# Designing a nanobody against a DUF4352 domain-containing protein

The target is a DUF4352 domain-containing protein from Halorubraceae.

Target sequence: MRRRRLLVLLAALGLGGGGVWATTDPPLPAREQIPEPTERPSTDTATATATATATPVPEYSETKTYGGKSLTVAAPETRRTLKFEDETVTAEDGSVFLLLKLTTTNVGDQSMNVPSMFGVRTEEGETEIREQYVADSRERILSPERKLFGEVAVYWPEATNGGWLYAEIPADASTVTFVWFFTTRVRDEEDREITYRVPVPD

Starting nanobody, numbered sequentially along the chain: QVQLVESGGGLVQPGGSLRLSCVDSRSNFDYNYKNWYRQAPGKERELVAALASNGRTGYADSVKGRFTISRDNAKNTVYLQMRDLKPEDTAVYYCNLVPRIRGAKDPWGQGTQVTVSS

Backbone model:
């Protein structure tokens, strides 16, 4: 994943704006970064929720178990920007960030590594699948605050760990394939790709 | 092809300390975890400590607060600092890597013996 840094432009003065100079010019002109809501609040989700008023439509959540580890992938969400302590990152034009909530439980009988090898596959045209490995060493996303997955490296039987991951995907994607790449050194199990078909919210 | 090599084991009294080392001659090898395992006689090999490539650590419950995993990237070495050792820590200790990408796994090394005896 390539990190992009936002440039803070100086003094993007309103051109030809008329006779009100000092009273309308904030110290940092944010006019060049016109906020464009590419994702709306869940009004469209509220329509689906309203359809299921008597029986709410479940959010996406899917759990799979392999090698003594269960992994739940849930709560897909999209954003145009991610705020971190050291920067704000904006998705490329035509792209959006997909956020996923992961929860893992050690359902085996020994301490194990927490799952940590993940990818997202998206279709590019009719014949290509793009794969993106998902890893970030930061602790959290801000606004709203979300702890990133992978805080600890080991968990014991019955222990649960959780957090969020993100990947940059095409803005028009309707589904993605989330991939858990299972590996281990203590069991005689094969490496395996465990896949989740995740709907991308509008 | 050179493997991970463990060292630093020995005989120690209860309450004592040892520092194990794991040297990887494949500098800059891409990995997900560097792990310490142990195997006591008649028992299965168990994970005791892990160091992720992003610097996060983890420990088995039985060693939390007593063992510390660390690394020295200049020496391609991962350490297991063991303090307040107990007879139940007696085992052969192994290090390994979990690769970031799928592929052939390194064989287990011979390990280093730790014996805690009064």
């Amino acid at each position: 994943m390539r990190r992009r840094r936002l440039l803070v432009l100086l003094a993007a003065l309103g051109l030809g704006g008329g006779g009100v100079w000092a009273t309308t010019d904030p110290p940092l002109p944010a006019r060049e970064q016109i906020p464009e809501p590419t994702e709306r609040p869940s009004t469209d989700t509220a329509t689906a929720t309203a359809t299921a008023t008597a029986t709410p439509v479940p959010e996406y959540s899917e759990t799979k178990t392999y090698g003594g580890k269960s992994l739940t992938v849930a709560a897909p969400e999209t954003r145009r920007t991610l705020k971190f302590e050291d920067e704000t990152v904006t998705a490329e034009d035509g792209s959006v960030f997909l956020l996923l909530k992961l929860t893992t439980t050690n359902v085996g009988d020994q301490s194990m590594n927490v799952p940590s090898m993940f990818g997202v596959r998206t279709e590019e045209g009719e014949t290509e699948i793009r794969e993106q490995y998902v890893a970030d060493s930061r602790e959290r996303i801000l606004s709203p605050e979300r702890k990133l997955f992978g805080e600890v490296a080991v968990y014991w039987p019955e222990a649960t760990n959780g957090g969020w991951l993100y990947a940059e995907i095409p803005a028009d994607a309707s589904t993605v394939t989330f991939v858990w790449f299972f590996t281990t050194r203590v069991r005689d199990e094969e490496d395996r790709e465990i896949t989740y078909r995740v709907p991308v919210p509008d | 092809q050179v493997q991970l090599v463990e060292s630093g084991g020995g005989l120690v009294q209860p309450g004592g300390s040892l520092r194990l080392s794991c040297v990887d001659s494949r500098s800059n090898f891409d990995y997900n975890y560097k792990n310490w395992y142990r195997q006591a006689p008649g028992k299965e090999r168990e994970l005791v400590a892990a160091l992720a490539s992003n610097g996060r650590t983890g420990y088995a419950d039985s060693v939390k607060g007593r063992f510390t995993i660390s690394r020295d990237n200049a020496k391609n070495t991962v350490y297991l600092q063991m303090r307040d050792l107990k007879p139940e820590d007696t085992a052969v200790y192994y290090c390994n890597l979990v690769p970031r990408i799928r592929g052939a796994k390194d064989p287990w090394g011979q390990g280093t013996q730790v014996t805690v005896s009064s």

All structures and outcomes here are computed predictions about the binding interface, not measurements.

## Step 1: Asn32 to Phe

Honestly, the Asn32 to Phe mutant looks like a large setback in predicted binding against the starting design, our first template (the best design so far). In CDR1, Asn32 hydrogen-bonds to target Ser116 and rests against Met117. The mutant has no reliable pose, so we can only infer that this template tolerates either the lost bond or the added bulk poorly.

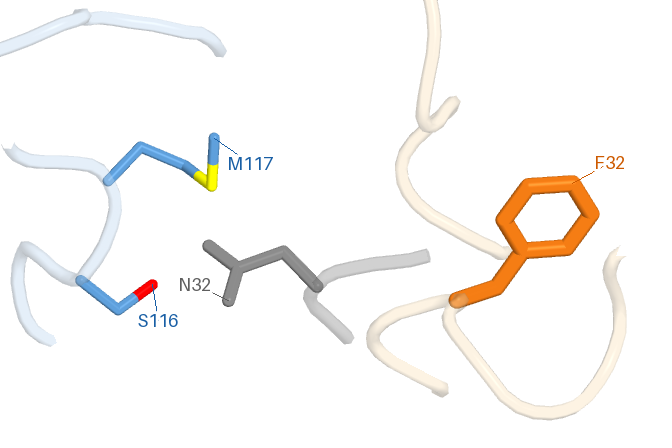
Asn32 to Phe, overlaid on the template's pose, with the old side chain gray, the new one orange, and target Ser116 and Met117 blue. Throughout, dashed lines are the polar contacts of just the one model drawn; the description keeps to bonds found in a majority of the models.

## Step 2: Asp106 to Thr

The binder with Asp106 to Thr is predicted to be a far weaker hit than the template, with no dependable placement. Asp106, in CDR3, hydrogen-bonds to target Arg185 through its own backbone. Threonine could keep that bond, so the loss may instead reflect removing a negative charge near the arginine.

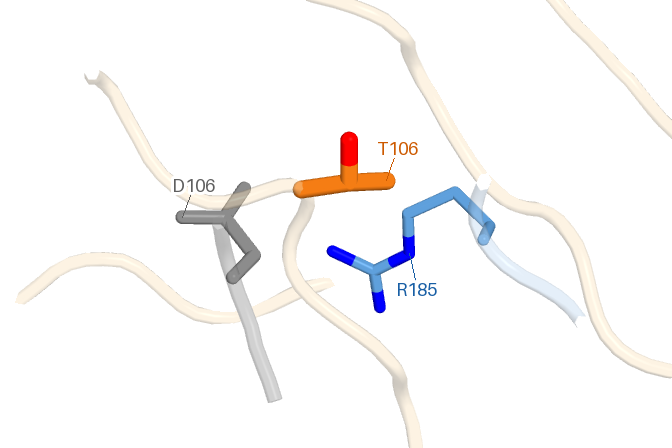
Asp106 to Thr, overlaid on the template's pose beside target Arg185.

## Step 3: Asn32 to Phe, Arg56 to Ala, Thr57 to Ile

Combining Asn32 to Phe, Arg56 to Ala and Thr57 to Ile yields a binder expected to grip far less firmly than the template. In CDR2, Arg56 hydrogen-bonds to the target backbone at Arg138, Phe149 and Gly150, while Thr57 pairs backbone to backbone with target Ala153. No convincing pose emerges for the mutant. Since Phe32 alone has that effect, we cannot blame the CDR2 mutations.

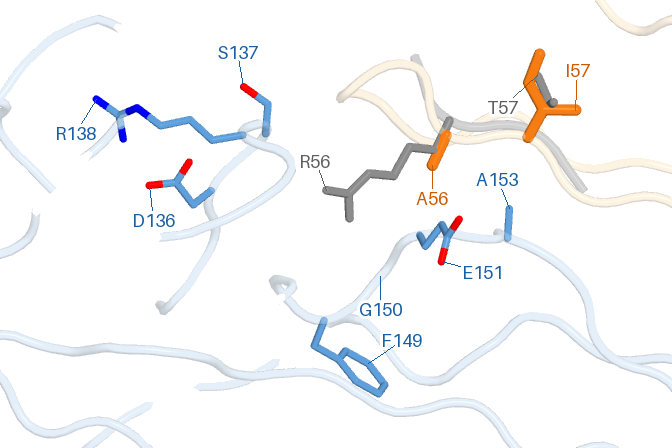
Arg56 to Ala and Thr57 to Ile, overlaid on the template's pose near target Arg138, Phe149, Gly150 and Ala153.

## Step 4: Asp106 to Phe

Under Asp106 to Phe, predicted affinity drops sharply. Aspartate sits by target Arg185, whereas the mutant cannot be placed with confidence. A small polar residue and a large aromatic one now fare alike, suggesting that aspartate's charge, or its influence on loop shape, matters more than size.

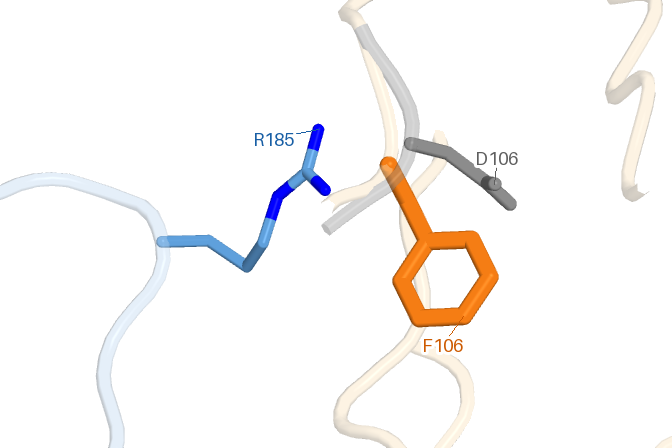
Asp106 to Phe, overlaid on the template's pose beside target Arg185.

## Step 5: Tyr33 to Phe, Arg56 to Ala, Thr57 to Ile

What is modeled here is Tyr33 to Phe with Arg56 to Ala and Thr57 to Ile, and it appears to enhance binding. In CDR1, Phe33 keeps the ring contacts with target Asn113, Ser116 and Ala153 but loses the hydrogen bond to the Val114 backbone. Ala56 gives up arginine's hydrogen bonds and lies against target Glu151 and Val152, while Ile57 only grazes Ala153.

The binder shifts, letting its Asn54 bond to the target's Gly150 backbone and its Arg102 meet target Phe181. Shedding hydrogen bonds may thus permit a better overall fit, though this step isolates no single mutation. All three enter the template.

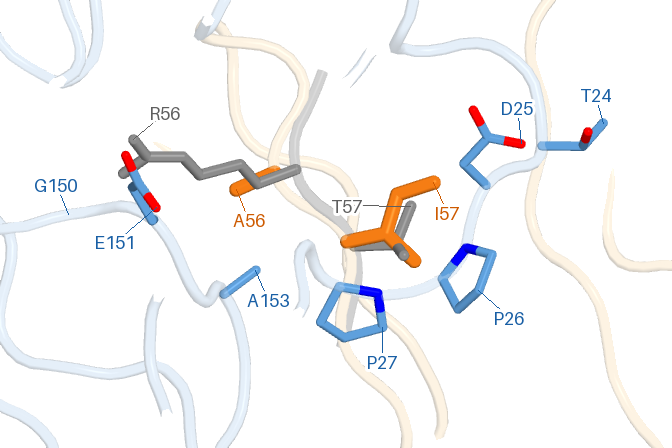
Arg56 to Ala and Thr57 to Ile near target Gly150, Glu151 and Ala153, with the old binder overlaid on the new pose.

## Step 6: Phe29 to Ser

The binder with Phe29 to Ser is a stronger predicted hit than the template. Neither residue at this CDR1 position makes lasting contact with the target, and the shifted pose loses the bond from binder Asp106 to target Arg185. The contacts do not explain the gain; an effect on loop shape is possible. Ser29 is carried forward.

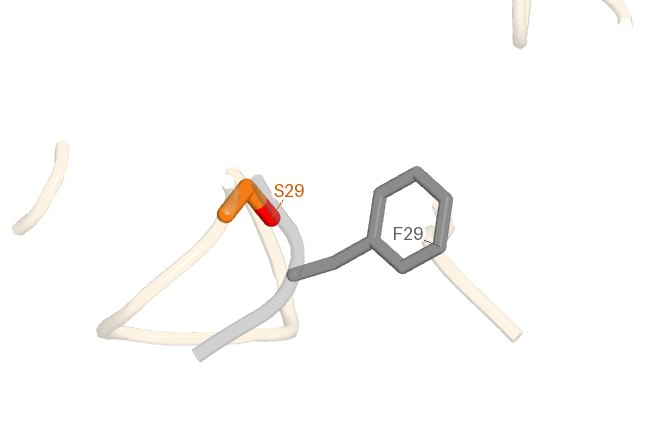
Phe29 to Ser, with no target residue close enough to draw.

## Step 7: Tyr31 to Phe

Tyr31 to Phe yields a binder expected to grip about as firmly as the template. Although the pose moves, either ring at this CDR1 position merely brushes target Tyr133, so the hydroxyl seems to contribute little. The template keeps Tyr31.

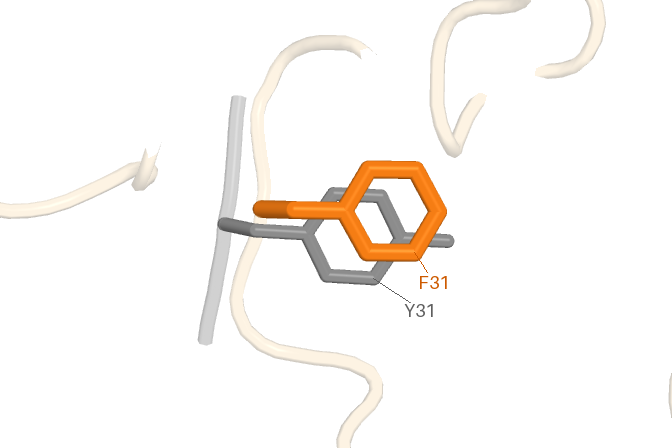
Tyr31 to Phe, with no target residue near enough to show.

## Step 8: Asn32 to Ser, Ala50 to Pro, Asp106 to Tyr

Under Asn32 to Ser, Ala50 to Pro and Asp106 to Tyr, computed affinity falls steeply, and no reliable pose remains. In the template, Asn32 hydrogen-bonds to both backbone and side chain of target Ser116. Ala50, in CDR2, lightly touches target Asn113, Ala153 and Val154, and Asp106 just reaches Arg185.

Serine may be too short, and proline may distort the backbone. Their effects cannot be separated from that of replacing Asp106, which is already costly in steps 2 and 4.

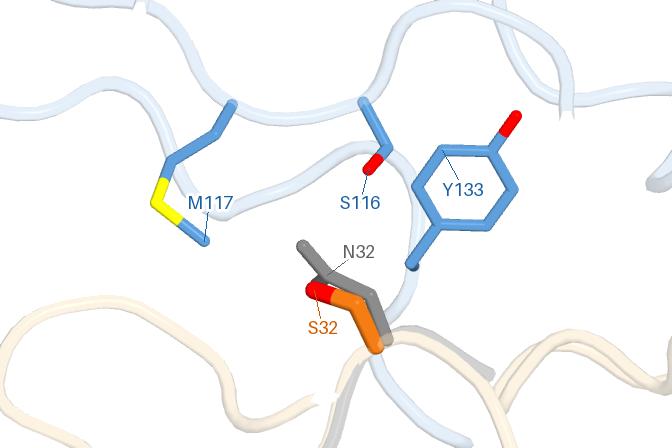
Asn32 to Ser, overlaid on the template's pose near target Ser116, Met117 and Tyr133.

## Step 9: Ile57 to Lys

Here Ile57 to Lys is modeled, and it appears to leave binding about the same. Isoleucine now rests on target Pro35; after a shift, lysine only skims target Arg31, Glu32 and Ala153. Hydrophobic and charged residues fare similarly, suggesting a tolerant position. Ile57 stays.

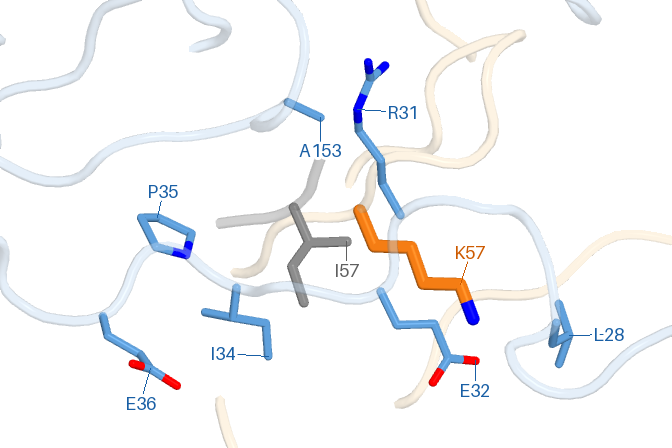
Ile57 to Lys, with target Arg31, Glu32, Pro35 and Ala153.

## Step 10: Asn32 to Phe

The Asn32 to Phe mutant, on the current template, honestly looks like an improvement in predicted binding. Asparagine's hydrogen bonds to target Ser116 give way to a ring lying against Ser116, Met117 and Tyr133. Methionine and tyrosine plausibly make good nonpolar partners for it. As the pose adjusts, binder Asp106 regains its bond to target Arg185, and binder Asn54 loses one to the Gln132 backbone.

Compare step 1, where the same mutation is a large setback. The four intervening mutations presumably seat the loop so that the ring fits. Phe32 joins the template.

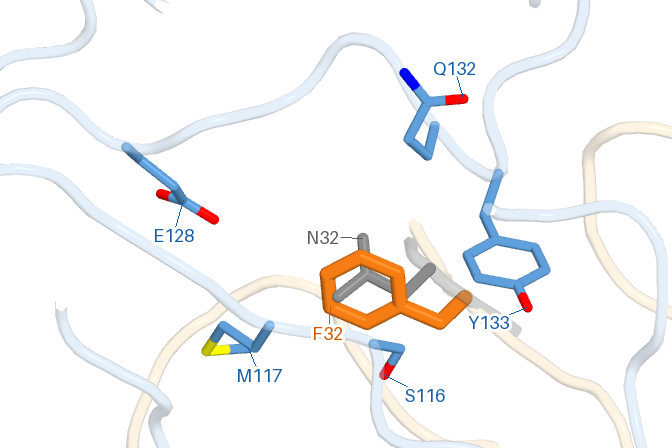
Asn32 to Phe, with target Ser116, Met117, Gln132 and Tyr133.

## Step 11: Tyr59 to Ser

With Tyr59 to Ser, the binder is computed to be a stronger hit than the template. This CDR2 tyrosine leans on target Pro27, whereas serine's backbone hydrogen-bonds to target Trp156. In the shifted pose, the backbone of binder Asp61 bonds to target Ser111, while binder Glu44 and Ile57 lose their bonds to Gln110 and Ala153.

Both new bonds use the binder's backbone, so the benefit may come from removing bulk. Ser59 is kept.

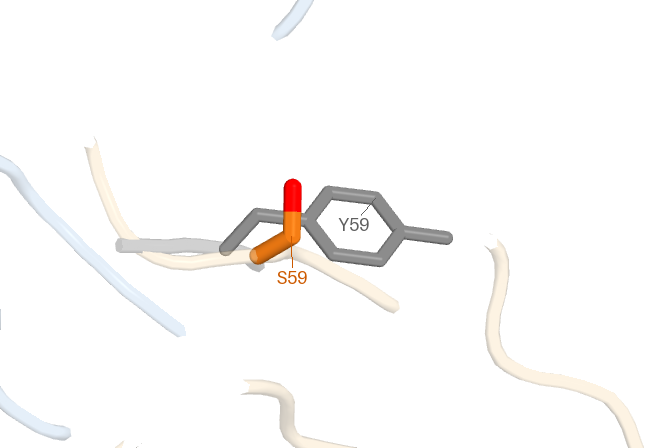
Tyr59 to Ser, with the old binder overlaid on the new pose and no target residue close enough to draw.

## Step 12: Ser53 to Arg, Ala56 to Gly, Arg100 to Tyr

Together, Ser53 to Arg, Ala56 to Gly and Arg100 to Tyr yield a binder predicted to grip less firmly than the template. Ser53 in CDR2 and Arg100 in CDR3 both hydrogen-bond to the backbone of target Tyr133, and neither replacement does. Gly56 loses alanine's contact with target Val152.

Tyr100 stays against target Arg130 and removes a pairing of like charges, but binder Asp30 loses its salt bridge to that arginine. The combined losses apparently outweigh the gains, which include a salt bridge from binder Asp106 to target Arg185.

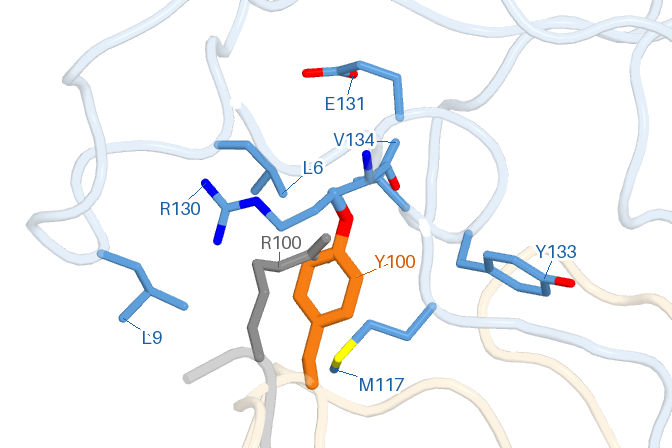
Arg100 to Tyr, with target Met117, Arg130, Tyr133 and Val134.

## Step 13: Phe33 to Tyr

Under Phe33 to Tyr, predicted affinity moves downward. Restoring the hydroxyl recovers the bond to the target's Val114 backbone, but the ring loses contact with target Tyr133. Binder Ala52 and Ser53 also lose their hold on Tyr133, and Asp30 its salt bridge to target Arg130. One added hydrogen bond seems to cost several other contacts by shifting the pose. This isolated reversal supports Phe33 in the present template.

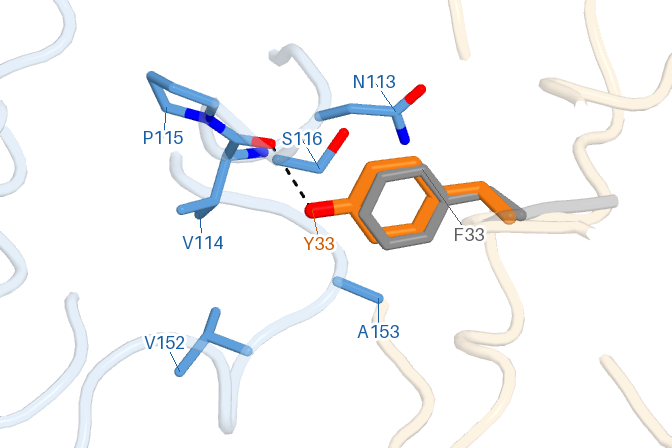
Phe33 to Tyr near target Asn113, Val114, Ser116 and Ala153, with the old binder overlaid on the new pose.

## Step 14: Asp30 to Tyr, Phe32 to Leu, Phe33 to Arg

What is modeled in this case is Asp30 to Tyr, Phe32 to Leu and Phe33 to Arg, and the combination appears to impair binding severely, leaving no trustworthy pose. It removes the charge that pairs with target Arg130 and both rings that meet Ser116 and Tyr133. Burying arginine in a ring's place is probably costly, but the three effects cannot be separated.

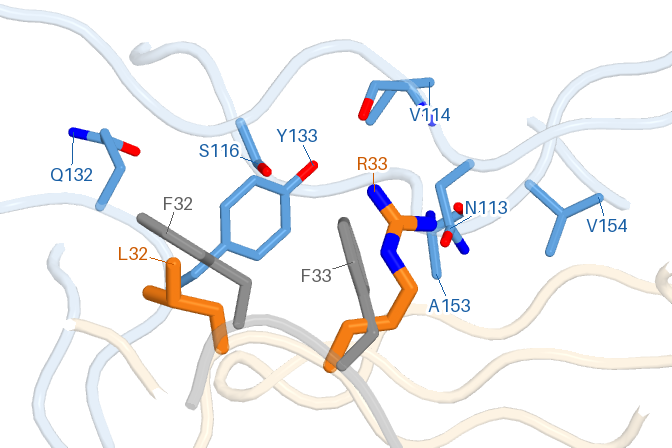
Phe32 to Leu and Phe33 to Arg, overlaid on the template's pose near target Asn113, Ser116, Tyr133 and Ala153.

## Step 15: Asp30 to Lys, Phe33 to Tyr, Ala56 to Asn

The mutant with Asp30 to Lys, Phe33 to Tyr and Ala56 to Asn looks like a step backward in predicted binding. Lys30 loses the salt bridge to target Arg130 and finds no steady partner. Tyr33 adds hydrogen bonds to the target backbone at Val114 and Val152, and Asn56 adds one at Ala153. Yet, as in step 13, binder residues 33, 52 and 53 lose their contacts with target Tyr133, and the new bonds apparently do not compensate.

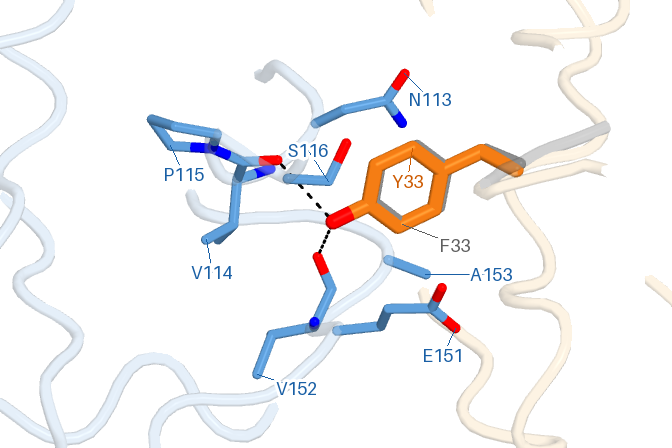
Phe33 to Tyr near target Asn113, Val114, Glu151 and Val152, with the old binder overlaid on the new pose.

## What this target wants from a binder

The best design is the template from step 11, predicted to bind far better than the start. It carries Phe29 to Ser, Asn32 to Phe, Tyr33 to Phe, Arg56 to Ala, Thr57 to Ile and Tyr59 to Ser.

Final sequence: QVQLVESGGGLVQPGGSLRLSCVDSRSNSDYFFKNWYRQAPGKERELVAALASNGAIGSADSVKGRFTISRDNAKNTVYLQMRDLKPEDTAVYYCNLVPRIRGAKDPWGQGTQVTVSS

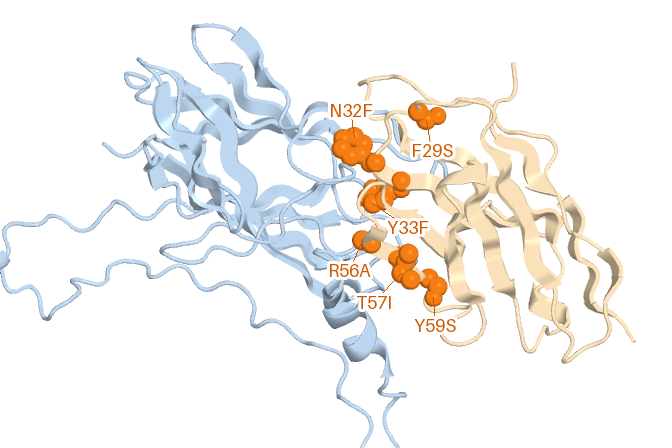
The final complex, with the target pale blue, the binder pale orange and the mutated side chains as orange spheres.

The predictions favor phenylalanines at binder positions 32 and 33, covering target Asn113, Ser116, Met117, Tyr133 and Ala153, although Phe32 helps only after other mutations. They also favor keeping Ser53 and Arg100 bonded to the target's Tyr133 backbone, and an acidic residue at 30 facing target Arg130. Small side chains suit positions 29, 56 and 59, while 31 and 57 tolerate the single substitutions tried.

A second patch centers on target Arg185, contacted by binder Tyr37, Asn96, Lys105, Asp106 and Trp108. Positive CDR3 side chains add salt bridges: Lys105 to target Asp191, and Arg102 to target Glu126 and Glu193. The predictions argue against replacing Asp106, restoring the hydroxyl at position 33, or gaining hydrogen bonds at the expense of the contacts around target Tyr133.